# Nanobody swaps against bacterial ribosomal protein uL18

Target, large ribosomal subunit protein uL18: MATARDRKRKKIRAKISGTSTRPRLSVFKSNTAIYAQLIDDEKASTLVSASGSDAGKVGQEIAKKAIAKKINKIVFDRGGYIYTGKILALAEGARKAGLKF

Starting nanobody binder, numbered sequentially rather than by an antibody scheme: QVQLQESGGGLVQAGGSLRLSCAASERTSGDVIVGWFRQAPGREREFLAQIEWSSGNTYYAESVKDRTTISRDNAKNTVYLEMNNLNADDTGIYFCAALVLSSGPRSTFKLYWGQGTQVTVSS

Structure prediction before any mutation:
Amino acid sequence: MATARDRKRKKIRAKISGTSTRPRLSVFKSNTAIYAQLIDDEKASTLVSASGSDAGKVGQEIAKKAIAKKINKIVFDRGGYIYTGKILALAEGARKAGLKF
Amino acid sequence: QVQLQESGGGLVQAGGSLRLSCAASERTSGDVIVGWFRQAPGREREFLAQIEWSSGNTYYAESVKDRTTISRDNAKNTVYLEMNNLNADDTGIYFCAALVLSSGPRSTFKLYWGQGTQVTVSS
């Protein structure tokens, strides 16, 4: 049985679509870590990922991995959850490391 | 299009306090994360604090959390940064930033910046 979170994530993805050249940034927080992924929705694949407890470092790490794959532009997927933590720090970390938005 | 206007900068005595304001020109249709950064001469911008507009939830950089408060006033569409016990290292240009979290079919990742306001801490 799909969870409410799974159904909500499907609805969000129908409105936002990442590509290999402009992938979708998905950010998710658990009790222990912040997870970031760049997703190519056309190929249904995760291009790069990063996680950790420090949002700024996660942003920098995901951006460095993206740039290594020649990805410098993204679209944002805030997910179906209210992410109330450190999203601005993550976003600035990614921007400082070279992602454009 | 969102425009951010900082105010409240200027000359402050060491050991004193500042209260900066960031007024937005328009309400956005979606949720917004508003925050503050600063840039000392010759350095990169440093994150200070953020607040989520819809919930009021806050997050602070470790280096300033013990003397810094971020807050909002919904009626004035304004976010405030208060910082106490200032010293010379707090001198710099303070920037307001907004990360707009649109929920529409054209959701985009947009980070808006204000022009900045100078804070100078004298001894």

All structures and binding outcomes below are model predictions, and none was measured.

## D31->W, Y59->D, L101->W and L111->Q

By the model, this design was less likely to bind than the starting nanobody, which remained the incumbent. Binder Y59, in CDR2, had rested against target K86, while the CDR3 leucines 101 and 111 met target R78 and F101, respectively. D31, in CDR1, only grazed target R78. The variant could not be placed reliably. Making two packing side chains polar may have hurt, but no swap was isolated.

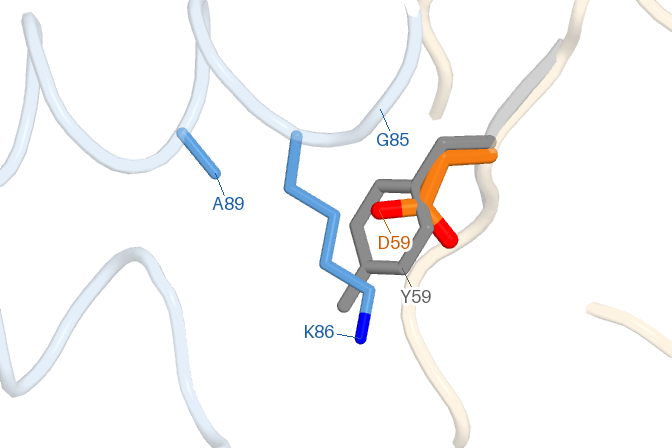
Y59->D overlaid on the earlier pose near target G85, K86 and A89, with the old side chain gray, the new one orange and target residues blue. Only one of the repeated predictions is pictured each time, with dashes for its possible hydrogen bonds; the text counts only contacts that most of the models share.

## T108->D

This CDR3 swap made binding more likely in the model, and the design became the incumbent. The threonine had no lasting contact, whereas the aspartate formed a salt bridge with target R22, a plausible source of the gain. In CDR2, binder Q50 also traded its backbone hydrogen-bond partner, target G85, for T84 and I87.

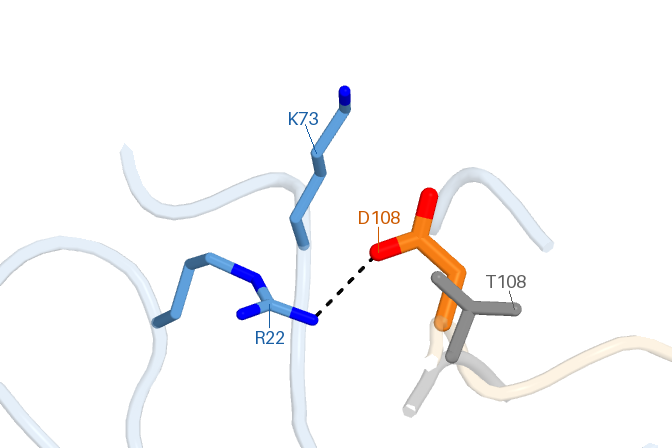
T108->D near target R22 and K73, with the old binder overlaid on the new pose.

## K110->E

The model rated this CDR3 charge reversal less likely to bind, and it was dropped. The lysine had only brushed target F101, and the glutamate variant had no dependable pose. So marginal a contact did not explain the loss.

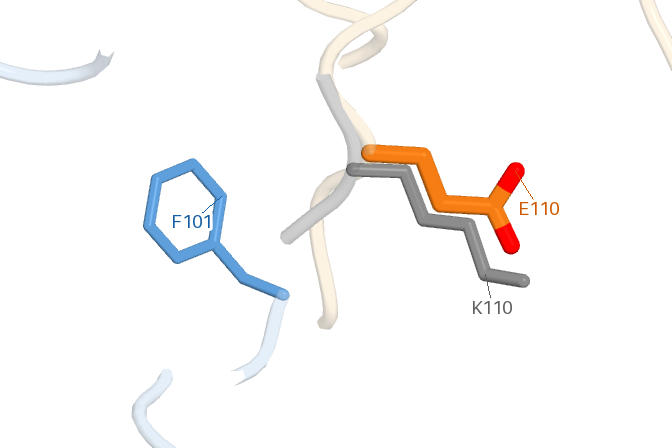
K110->E beside target F101.

## N57->S, P105->E, D108->T and K110->E

Binding was predicted to be less likely, and the incumbent stood. Positions 57 and 105 had no persistent contacts before or after, and position 110 still just skimmed target F101. Restoring T108 removed the salt bridge to target R22, and binder L111 shifted from target F101 to R95. The lost bridge may have mattered, but K110->E had also been unfavorable alone.

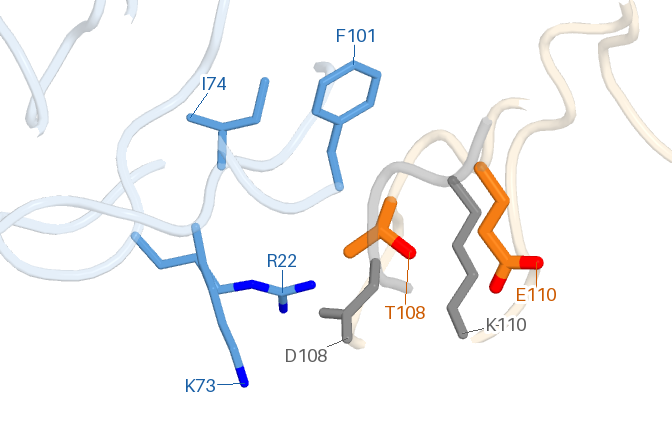
D108->T and K110->E with target R22, K73, I74 and F101.

## Y59->L, L99->F, F109->H and L111->I

This design, too, was less likely to bind by the model and was set aside. Binder F109 had sat among target L25, I74, F76, A91 and F101, with L111 against target A91, E92 and F101. Binder L99 had met target I87, and Y59 target G85. No reliable pose emerged. A polar histidine may have suited that hydrophobic patch poorly, although the other swaps could also have been responsible.

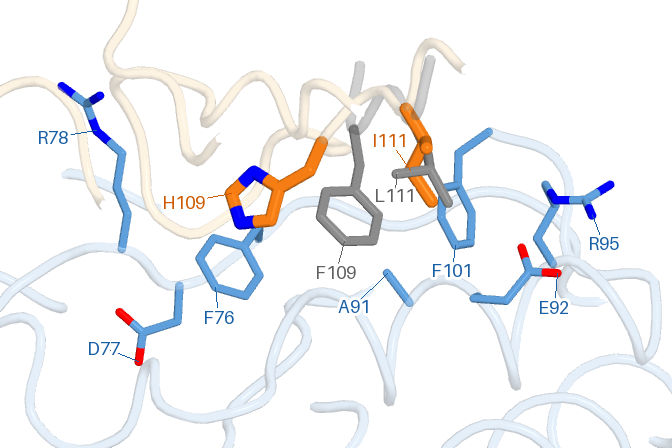
F109->H and L111->I overlaid on the earlier pose near target F76, A91, E92, R95 and F101.

## D31->S, Y59->L, S102->A and R106->K

The model judged this combination far less likely to bind, leaving the incumbent unchanged. Binder D31 and S102 had only fringed target R78, and R106 had grazed target R22. Binder Y59, against target G85, had the firmest contact, making its lost ring a suspect. The variant lacked a trustworthy pose, so the cause remained uncertain.

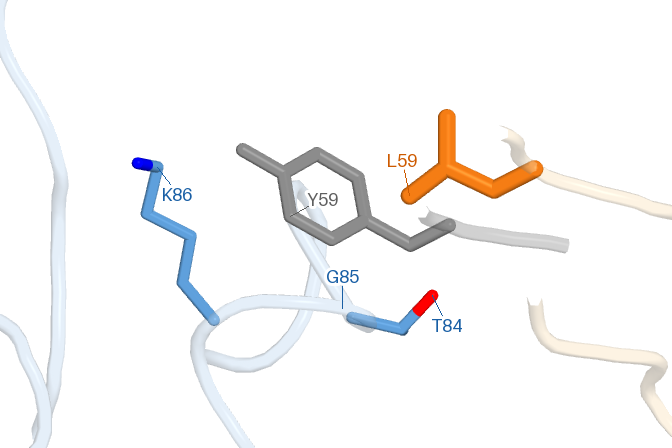
Y59->L beside target T84, G85 and K86.

## E52->Q and L101->F

With these swaps the nanobody was more likely to bind, by the model, and both were carried forward. In CDR2, E52 had made no stable contact, but neutral Q52 lay against target Y83. Binder F101 kept the leucine's contact with target F76 and also reached Y83, plausibly because a broad ring suited those aromatic neighbors. Binder I33 moved from target L88 to Y83, and binder Q50 and Y59 gained hydrogen bonds to the target G85 backbone. Neither swap could be credited alone.

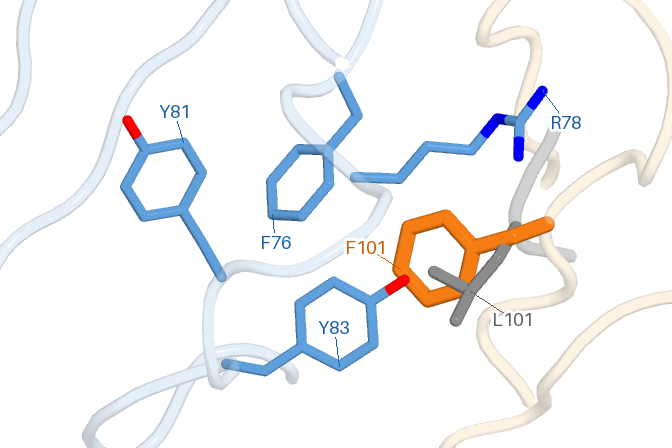
L101->F among target F76, R78, Y81 and Y83.

## F109->P

Proline here left the design less likely to bind in the model, and the incumbent kept F109. The phenylalanine had covered target I74, V75, F76 and F101. The smaller proline retained only F76 and F101, suggesting that lost hydrophobic coverage was costly in this background.

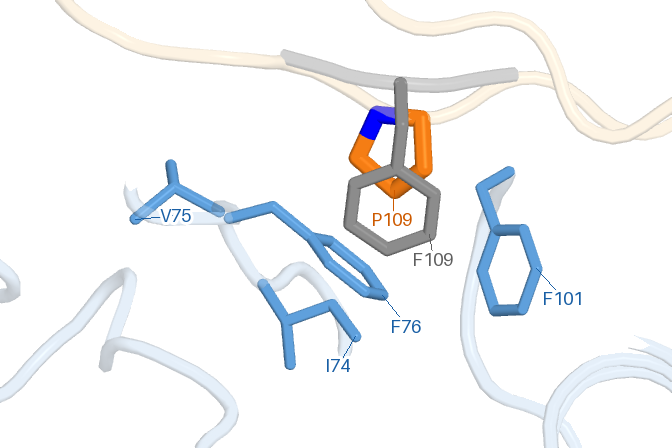
F109->P against target I74, V75, F76 and F101.

## G30->S, N57->R, F109->P and L111->F

The model found this design more likely to bind, and it became the incumbent with all four swaps. Binder P109 again gave up target I74 and V75. Binder L111 had touched target R95 and F101, whereas F111 spread across L88, A91 and E92 as well, though it lost a backbone hydrogen bond to R95. Binder L99 gained target F76, and framework F47 gained target L88. Binder S30 made no lasting contact, and R57 only skirted target Y83 and T84. The larger ring at 111 may have complemented the smaller residue at 109, but it was not tested alone.

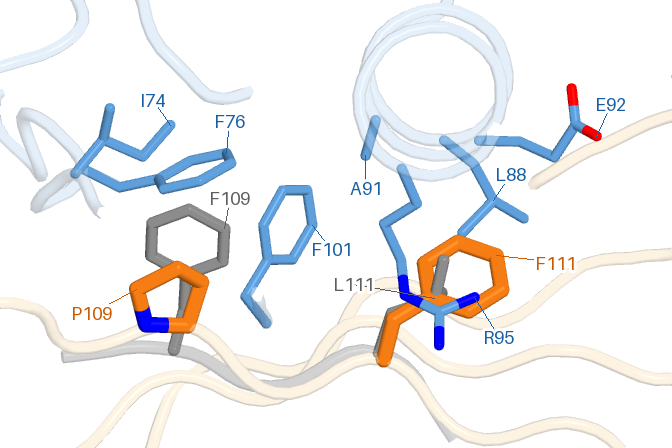
L111->F and F109->P with target I74, F76, L88, A91, E92, R95 and F101.

## L99->I

This CDR3 swap made binding far less likely according to the model, and it was rejected. Leucine had fitted against target F76, A91 and F101, while isoleucine met only target L88. The two are isomers, so shape probably mattered more than hydrophobicity: branching nearer the backbone may have kept isoleucine from the same recess.

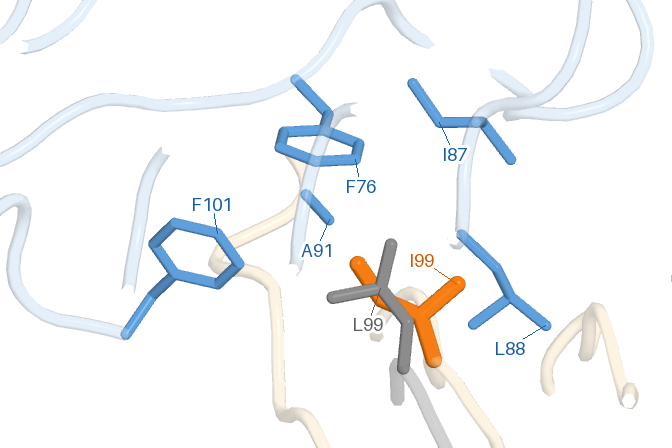
L99->I among target F76, I87, L88, A91 and F101.

## G35->Y, S102->N, G104->I and S107->E

The resulting design was far less likely to bind by the model and was not kept. Binder G104 had hydrogen-bonded through its backbone to target R78. Binder S107 had paired backbone to backbone with target F76 and nestled against F76 and R78. Binder G35 and S102 had only brushed target L88 and R78, respectively. The variant had no credible pose. Every swap added bulk, which may have prevented this close approach.

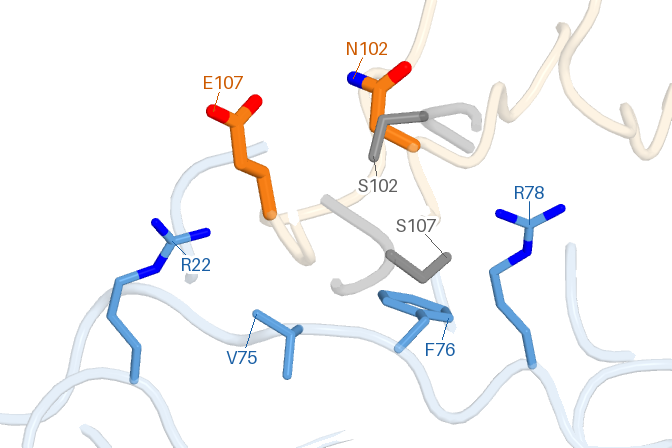
S107->E and S102->N overlaid on the earlier pose near target R22, V75, F76 and R78.

## R106->P

The modelled likelihood of binding was essentially unchanged, and the incumbent retained R106. The arginine had hydrogen-bonded to the backbone of target S17, whereas proline leaned on target V75. The contacts may have offset each other, or neither contributed much.

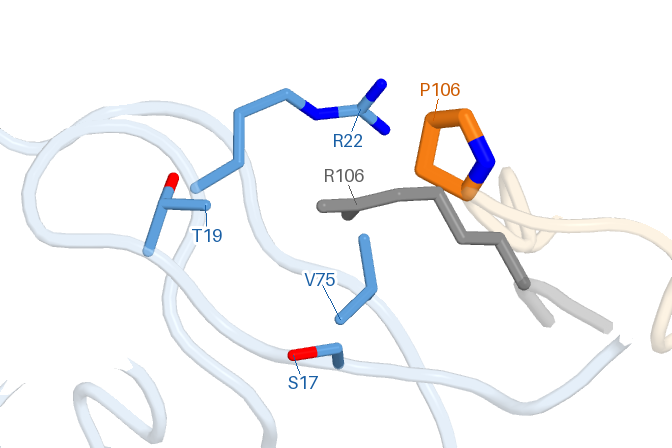
R106->P near target S17, T19, R22 and V75.

## D31->G

By the model, this design was about as likely to bind as the incumbent, which was kept. The aspartate had hydrogen-bonded to target Y83 and rested against it, while glycine merely grazed target G79. Those aspartate contacts therefore appeared dispensable.

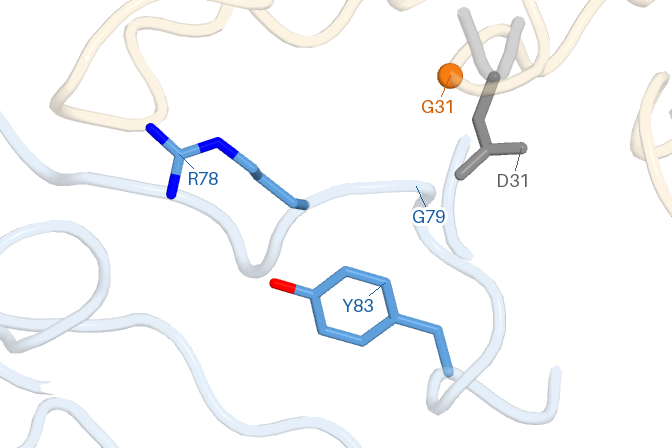
D31->G near target R78, G79 and Y83.

## P109->F

Restoring phenylalanine made the design less likely to bind in the model, so P109 stayed. The ring regained target I74 and V75 while keeping F76 and F101, so the contacts alone did not explain the decline. Phenylalanine had been preferred alongside binder L111. Alongside F111 it may have crowded the patch, or proline may have better held the loop's shape.

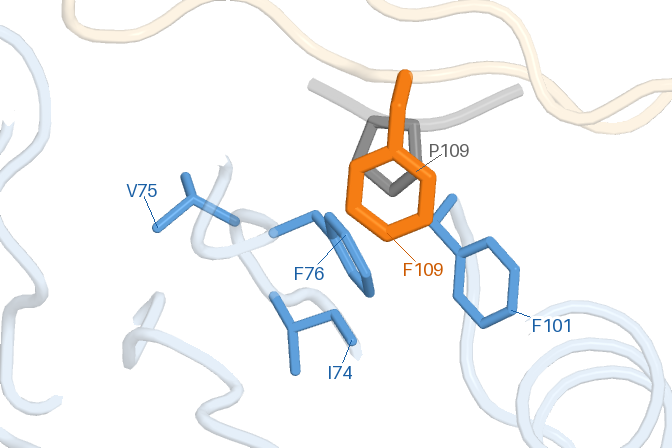
P109->F against target I74, V75, F76 and F101.

## P105->D, D108->G, K110->R and F111->Y

Predicted binding became far less likely, and the incumbent was retained. Binder P105 had lightly touched target K15 and I16, and K110 target F101. More substantially, the swaps removed the acid that paired with target R22 and added a hydroxyl to the ring lying against target L88, A91 and F101. Either could have been costly, but the variant gave no reliable pose and no swap was isolated.

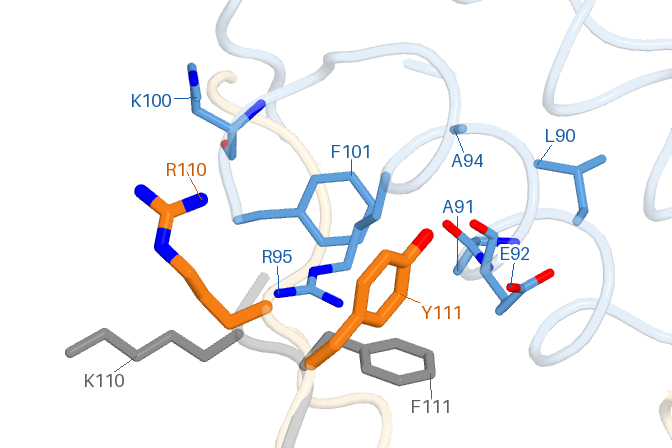
F111->Y and K110->R overlaid on the earlier pose near target A91, E92, R95, K100 and F101.

## V32->T

This CDR1 swap left the design about equally likely to bind by the model, and it was not adopted. Neither residue made sustained contact with the target, consistent with tolerance of a similarly sized polar group.

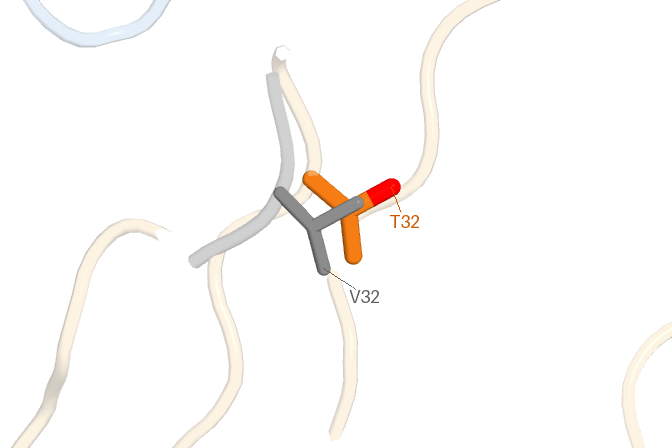
V32->T, with no target residue close enough to be drawn.

## P105->R

The model considered this design far less likely to bind, and P105 was kept. Proline had only skimmed target K15 and I16, and the arginine variant could not be placed with confidence. Repulsion from target K15 was possible, but designs carrying glutamate or aspartate here, among other swaps, had also fared worse. Loss of proline's backbone constraint would fit all these cases, though it remained an inference.

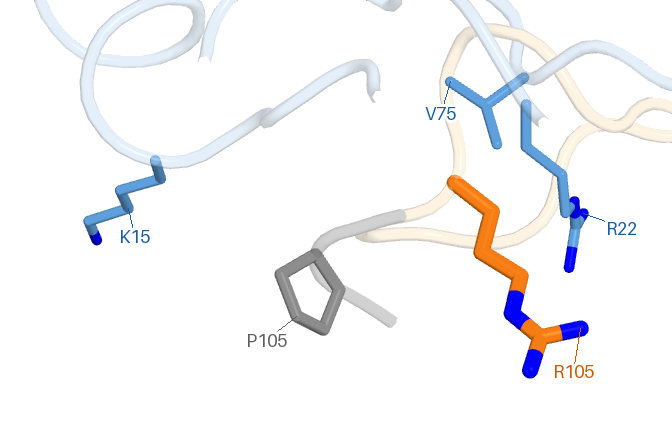
P105->R overlaid on the earlier pose near target K15, R22 and V75.

## The final design and what the target favored

The best design carried G30->S, E52->Q, N57->R, L101->F, T108->D, F109->P and L111->F. By the model it was far more likely to bind than the start, with moderate confidence in its interface.

Final sequence: QVQLQESGGGLVQAGGSLRLSCAASERTSSDVIVGWFRQAPGREREFLAQIQWSSGRTYYAESVKDRTTISRDNAKNTVYLEMNNLNADDTGIYFCAALVFSSGPRSDPKFYWGQGTQVTVSS

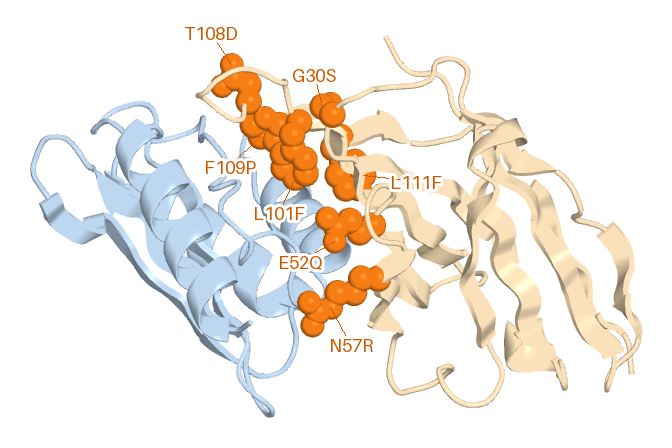
The whole final complex, with the target pale blue, the binder pale orange and side chains that differ from the start as orange spheres.

The predictions favored well-fitted hydrophobic side chains over target F76, L88, A91 and F101: leucine at binder 99, and proline at 109 when accompanied by phenylalanine at 111. They also favored an acid at binder 108 opposite target R22 and, as a pair, binder Q52 and F101 against target Y83.

In the final model, the small binder residues G104 and S107 made backbone hydrogen bonds to target R78 and F76. Binder Q50 and Y59 bonded to the target backbone around G85. Framework F37, F47 and W113 covered the target helix around L88 and E92, and binder E44 paired with target K96, although these framework positions and Q50 were never varied.

The predictions disfavored isoleucine at binder 99, arginine at 105, glutamate at 110, and phenylalanine at both 109 and 111 together. Replacing binder Y59 or enlarging G104 and S107 fared poorly only in combined swaps, so those cautions were weaker. Binder positions 31, 32 and 106 tolerated the single swaps tried.